Client: The target is the Rab-GAP TBC domain of Xenopus tropicalis TBC1 domain family member 7.

Target sequence: PLPSMYRILVWKVLLGILPHHQESHPMVMEYRREQYQDVYHALQVIHFISEATPKIEVFLYMYHLETGKLSQSQPYPMEPEDDIFLAIASTMEEMVDDDVDCYWLIRNFVNHFDSKFKDSKLQLHKAFEHYLNLEDSRLVAHLKASSALEKLPYDLWFKKCFAGCLSASSLQRVWDKLVSGS

Starting minibinder: MEEETALGLYDALEKSGVTPKQFMKYVARFFLMLINEGSDDFDEDEEELIEEAAKEQGEILKKELEEAVEEAKKE

Backbone model:
Amino acid sequence: PLPSMYRILVWKVLLGILPHHQESHPMVMEYRREQYQDVYHALQVIHFISEATPKIEVFLYMYHLETGKLSQSQPYPMEPEDDIFLAIASTMEEMVDDDVDCYWLIRNFVNHFDSKFKDSKLQLHKAFEHYLNLEDSRLVAHLKASSALEKLPYDLWFKKCFAGCLSASSLQRVWDKLVSGS
Amino acid sequence: MEEETALGLYDALEKSGVTPKQFMKYVARFFLMLINEGSDDFDEDEEELIEEAAKEQGEILKKELEEAVEEAKKE
Repeated sequence: PLPSMYRILVWKVLLGILPHHQESHPMVMEYRREQYQDVYHALQVIHFISEATPKIEVFLYMYHLETGKLSQSQPYPMEPEDDIFLAIASTMEEMVDDDVDCYWLIRNFVNHFDSKFKDSKLQLHKAFEHYLNLEDSRLVAHLKASSALEKLPYDLWFKKCFAGCLSASSLQRVWDKLVSGS
Repeated sequence: MEEETALGLYDALEKSGVTPKQFMKYVARFFLMLINEGSDDFDEDEEELIEEAAKEQGEILKKELEEAVEEAKKE
């Protein structure tokens, strides 16, 4: 468990936003701020954002621009992954005041999340079946009989369980665990 | 979640005597076990997190299942 006052600094190091060497932190954060400002300015130039645009939508568009996924379609084509991004972003904004820190934390956390569980998405229902069968084999039998087990939204539950549905205190503790395993 | 899947889950939980809260507790424990690289030796803080997740997600699931059952009755 981390003291709450140092949590954001530790997260920035563990998520690769900052190096381990403290002497370089001011210089690295200046580069991160410049990168943030460049992406933000680009969105302004192409008229995707204004001062009225909600902050988490600004972060989403910044992320799409950086990853080459920004669409010019109207209405903007939201994908299921975008809802997960927005849930994480909304939660991070509640914990982090500085916009530059907030965006980099969201971005690197989302990338870490995707990377960590990329291959396990295909096998989550089998792993859950195995786990649940040890805990309650009758429930497993009924889930299989109704053909529900393979269709449950494991990835949505995994992300929403630990992004947008817990109290801020509980979420910070879970995210400490997720970040520490990186 | 698709209506057919929600109805299947609802039926399985009813037949097993498992509440939506208890089910989401299984789910939360499973995910935390994955985060801990397979270990289910949860400390007191981890057990508290699991209980909080189960409470919050169980209420959401309960409402989702009830909505699916009510919608199916209209058909």

Consultant: All structures and outcomes here are computed predictions, unconfirmed by experiment.

Client: The first trial is F23M/Y26W/Q57E. Binder Phe23 touches target Phe128, Leu139 and Trp157, Tyr26 hydrogen-bonds to target Asp136, and Gln57 meets target Cys161 and Cys165. Does this make a worse binder?

Consultant: No, it is predicted to bind about the same. Met23 keeps only Phe128, Trp26 hydrogen-bonds to target Glu135, and Glu57 forms a salt bridge with target Lys160. Gains may offset losses. The start remains the parent sequence, which changes only upon improvement.

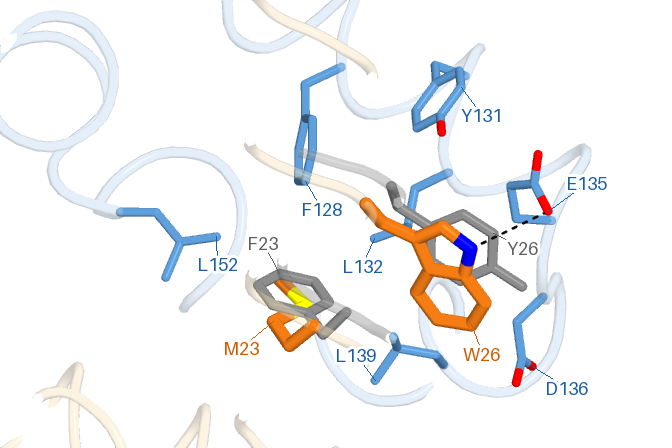
Y26W and F23M, with old side chains gray, new ones orange, and target residues including Phe128 and Glu135 blue. Dashes in these pictures mark polar contacts in a single prediction; some don't hold up in repeat predictions, and the text doesn't count them.

Client: Binder Met24 rests on target Trp157, Tyr26 on Leu132 and Leu139, and Phe31 on Trp157, Phe158 and Phe162. Is M24L/Y26P/F31I likely to make the binder stickier?

Consultant: No, predicted binding is about unchanged. Pro26 touches only Leu132, but Leu24 and Ile31 retain their aromatic partners, suggesting that other hydrophobic side chains can serve there.

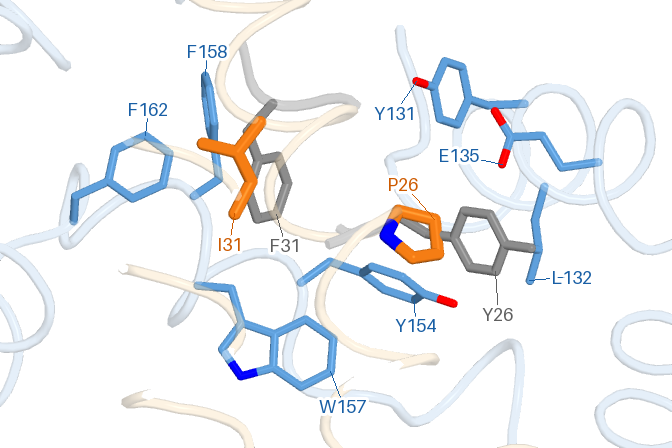
Y26P and F31I with target Leu132, Trp157 and Phe162.

Client: What would you expect from K15E/Y26R/F31Y? Besides those same aromatics, it replaces binder Lys15, which lies against target His142.

Consultant: Expect roughly unchanged binding. Glu15 hydrogen-bonds to His142, Arg26 pairs with target Asp136, and Tyr31 keeps its aromatic neighbors while bonding to target Tyr154's backbone. These polar contacts may only repay the cost of shedding water.

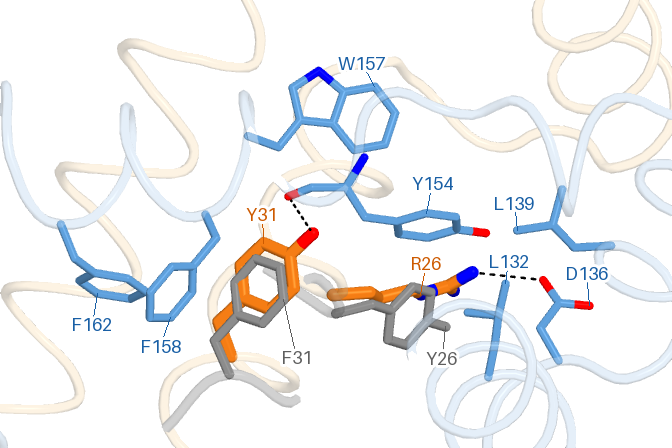
F31Y and Y26R with target Asp136, Tyr154 and Phe158.

Client: Binder Glu14 has no steady target contact. Will E14L let the binder engage more strongly?

Consultant: No, about as strongly in the prediction. Leu14 finds no partner either, which probably explains it.

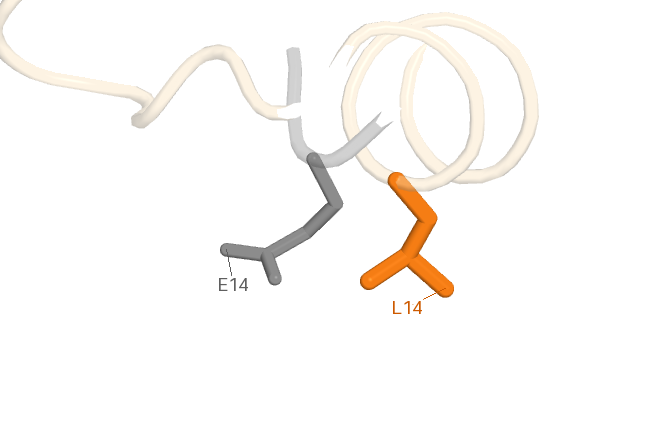
E14L, with no target residue near enough to draw.

Client: Binder Glu56 touches target Cys165 and hydrogen-bonds to the backbone of Leu166 and Ser167. Is E56Q harmful or helpful?

Consultant: Neither; it is modelled as roughly neutral. Gln56 bonds to the backbone of Cys165 and Leu166, apparently an even exchange.

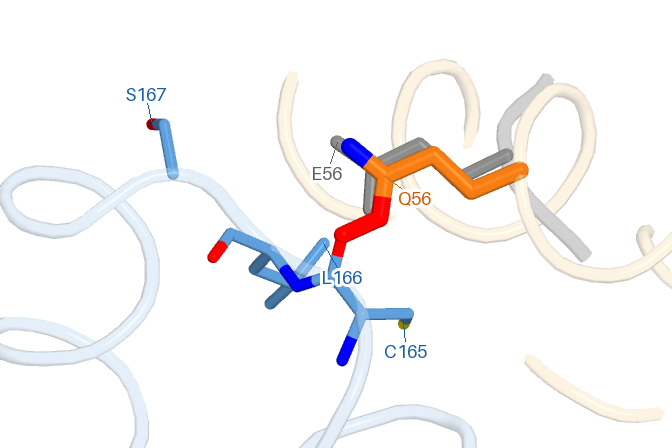
E56Q with target Cys165, Leu166 and Ser167.

Client: Is binding preserved, improved or reduced after Y26L removes the binder tyrosine bonded to target Asp136?

Consultant: It is predicted to be preserved. Leu26 touches target Leu132 and Glu135 without that bond, so the ring and hydroxyl seem dispensable.

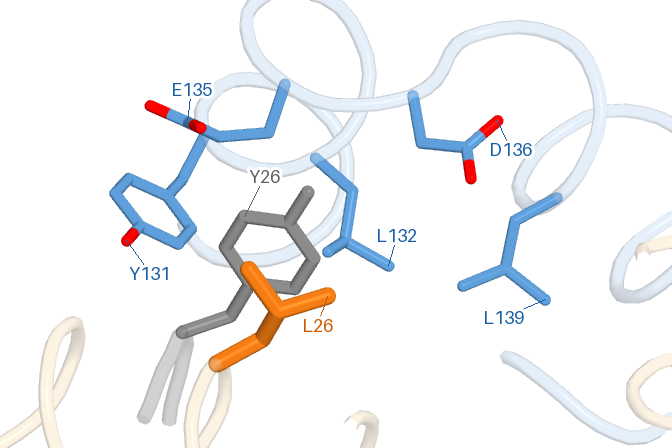
Y26L with target Leu132, Glu135 and Asp136.

Client: A12F/Y26T/I35W replaces that tyrosine too. Binder Ala12 sits against target His142 and Leu143, and Ile35 against Phe162, Lys177 and Leu178. Is this a worse binder than the parent sequence?

Consultant: Yes, it is predicted to bind far worse. Phe12 keeps alanine's partners, Thr26 meets target Phe128, Tyr131 and Leu132, and Trp35 reaches target Phe113, Lys116 and Phe158. The binder's first helix loses contacts with target Ser146 and Leu152. Added bulk may unseat it, but no replacement can be blamed individually.

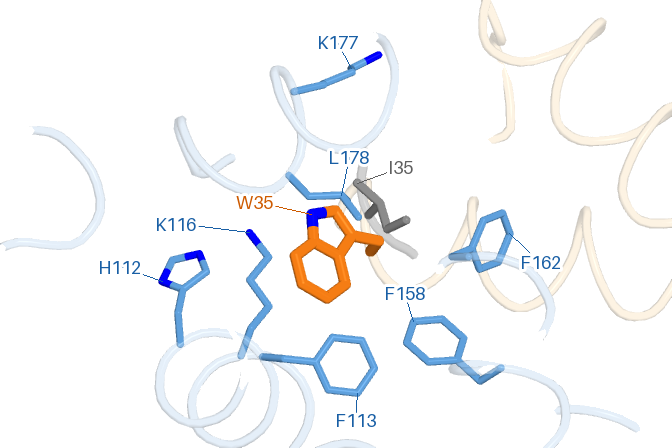
I35W with target Phe113, Lys116, Phe158 and Leu178.

Client: Binder Leu49 lies against target Ser170, Arg173 and Val174. Is L49E likely to make it stickier?

Consultant: No, computed binding stays about level. Glu49 hydrogen-bonds to target Ser167 and Ser170, perhaps compensating for lost hydrophobic contact.

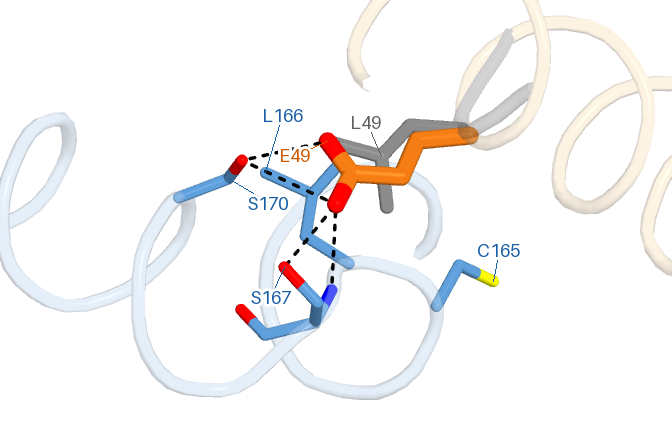
L49E with target Ser167 and Ser170, the old binder overlaid on the new pose.

Client: What would you expect from E56I, which gives up binder Glu56's hydrogen bonds to the target backbone?

Consultant: Expect stronger binding, probably. Ile56 touches only target Cys165, while binder Phe23 gains target Leu152 and Tyr26 gains Phe128. The binder may settle better overall, as the local contacts alone don't explain the gain. This becomes the parent sequence.

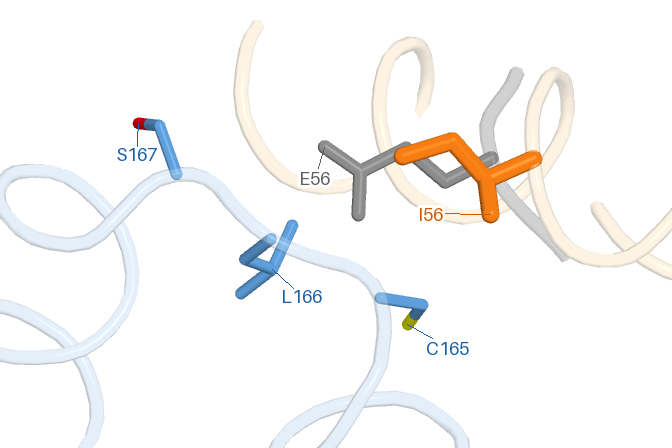
E56I with target Cys165, Leu166 and Ser167.

Client: Binder Ala28 and Leu32 only graze target Phe162, and Ile56 rests on Cys165. Will A28G/L32F/I56E let it engage more strongly?

Consultant: Yes, slightly more strongly by prediction, and it is carried forward. Gly28 has no steady contact, Phe32 meets target Lys177, and Glu56 bonds to target Ser167 and Ser170. Binder Val27 also gains target Phe158 and Phe162. With Glu56 restored, the advantage over the start belongs to A28G/L32F together, perhaps through reseating the second helix.

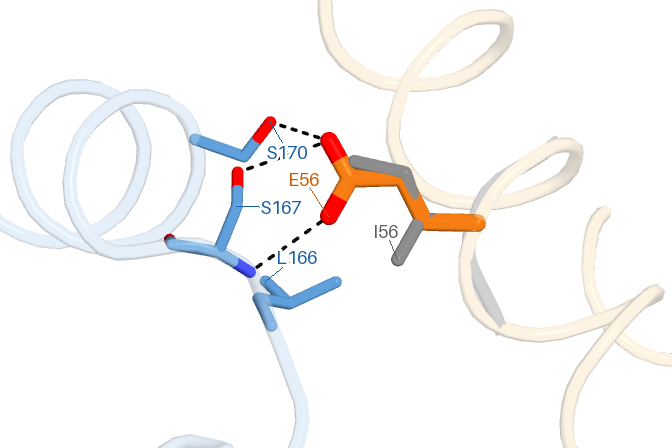
I56E with target Ser167 and Ser170, the old binder overlaid on the new pose.

Client: Is F31Y/E37G/E56Q harmful or helpful? Binder Phe31 now sits among target Phe117, Phe158 and Phe162, Glu37 lacks a steady partner, and Glu56 holds those serines.

Consultant: Neither, according to the prediction. Tyr31 bonds to Phe158's backbone, Gly37 stays unengaged, and Gln56 leaves the serines for target Cys165. The effects may cancel.

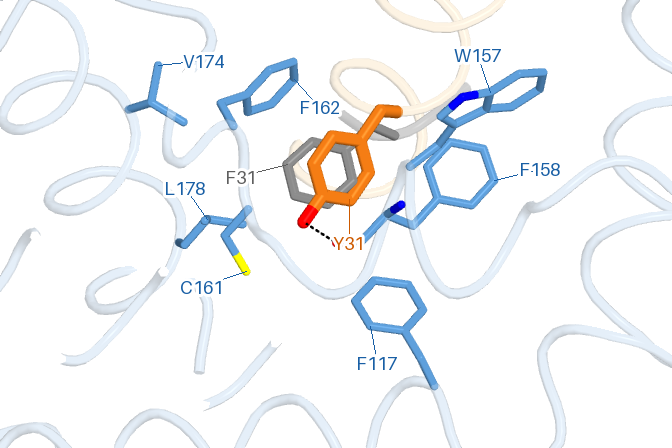
F31Y with target Phe117, Phe158 and Phe162.

Client: Binder Glu44 and Lys55 lack steady contacts, while Gln57 bonds to target Cys165's backbone and touches Leu166. Is binding preserved, improved or reduced following E44D/K55R/Q57M?

Consultant: Predicted binding is improved, making this the parent sequence. Asp44 and Arg55 remain unengaged, while Met57 lies against target Phe162 and Leu166. Flexible, nonpolar methionine plausibly suits that hydrophobic patch, though its effect isn't isolated.

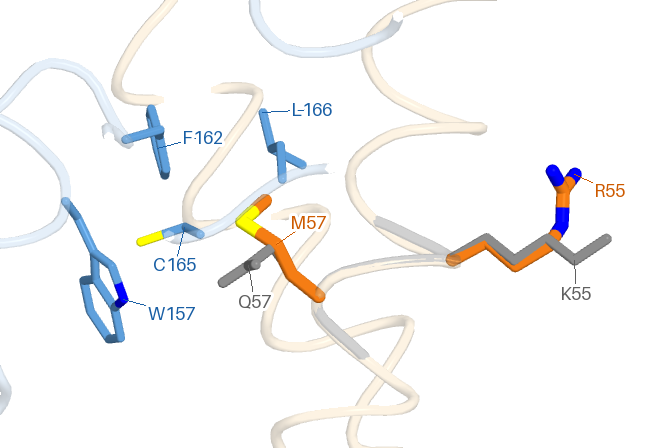
Q57M and K55R with target Phe162, Cys165 and Leu166.

Client: Binder Leu49 currently touches target Arg173 and Val174. Does L49D make a worse binder?

Consultant: No, modelled binding is about the same. Asp49 forms salt bridges with target Arg173 and Lys177, but binder Asp45 loses its bridge to Arg173, so the acids may compete.

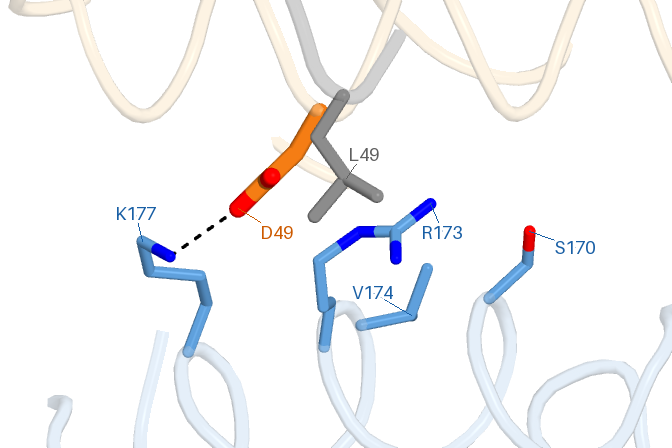
L49D with target Arg173, Val174 and Lys177.

Client: Is F31Y/L34I/E56N likely to make it stickier? Binder Phe31 contacts target Phe113, Phe158 and Phe162, Leu34 touches target Phe117, and Glu56 still holds the serines.

Consultant: No, it is predicted to be less sticky. Tyr31 bonds to Phe158's backbone, Ile34 loses Phe117, and Asn56 trades the serines for target Cys165. Tyr31 is tolerated in earlier combinations, so isoleucine's branching or asparagine's shorter reach seems likelier to matter, though neither is tried alone.

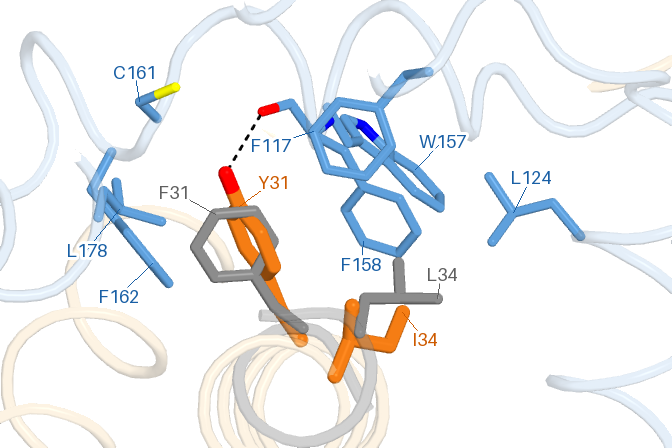
F31Y and L34I with target Phe117, Leu124 and Phe158.

Client: Which design is best overall?

Consultant: The one carrying A28G/L32F/E44D/K55R/Q57M. It is predicted to bind far better than the start, with a confidently modelled interface.

Final sequence: MEEETALGLYDALEKSGVTPKQFMKYVGRFFFMLINEGSDDFDDDEEELIEEAAREMGEILKKELEEAVEEAKKE

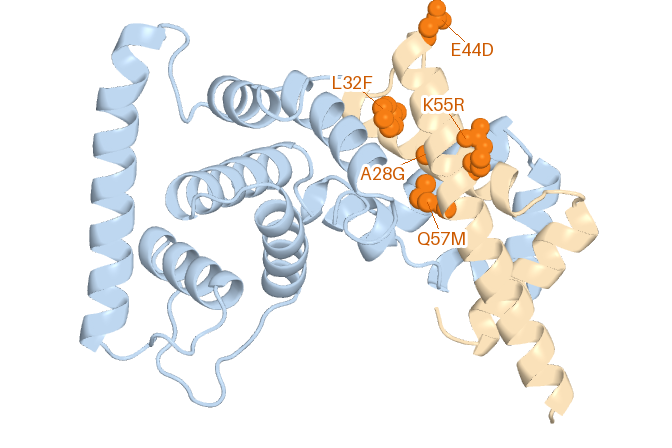
The final complex, target pale blue and binder pale orange, with side chains that differ from the start as orange spheres.

Client: What does this target want from a binder?

Consultant: The predictions favor a hydrophobic second helix, with binder Phe23, Val27, Phe30 and Phe31 covering target Phe128, Trp157, Phe158 and Phe162, and Leu34 reaching Phe117. They also favor binder Gly28 with Phe32, and probably nonpolar Met57 against target Phe162 and Leu166. Binder Asp45 supplies an acid for target Arg173 and Lys177.

Binder positions 26, 31 and 49 tolerate several side chains, and extra polar bonds there bring no evident gain. Position 56 appears to depend on context: isoleucine helps the starting design, while glutamate reaches the target's serines in the best one. The predictions argue against combining bulky aromatics at 12 and 35 with Thr26, and against combining Tyr31, Ile34 and Asn56.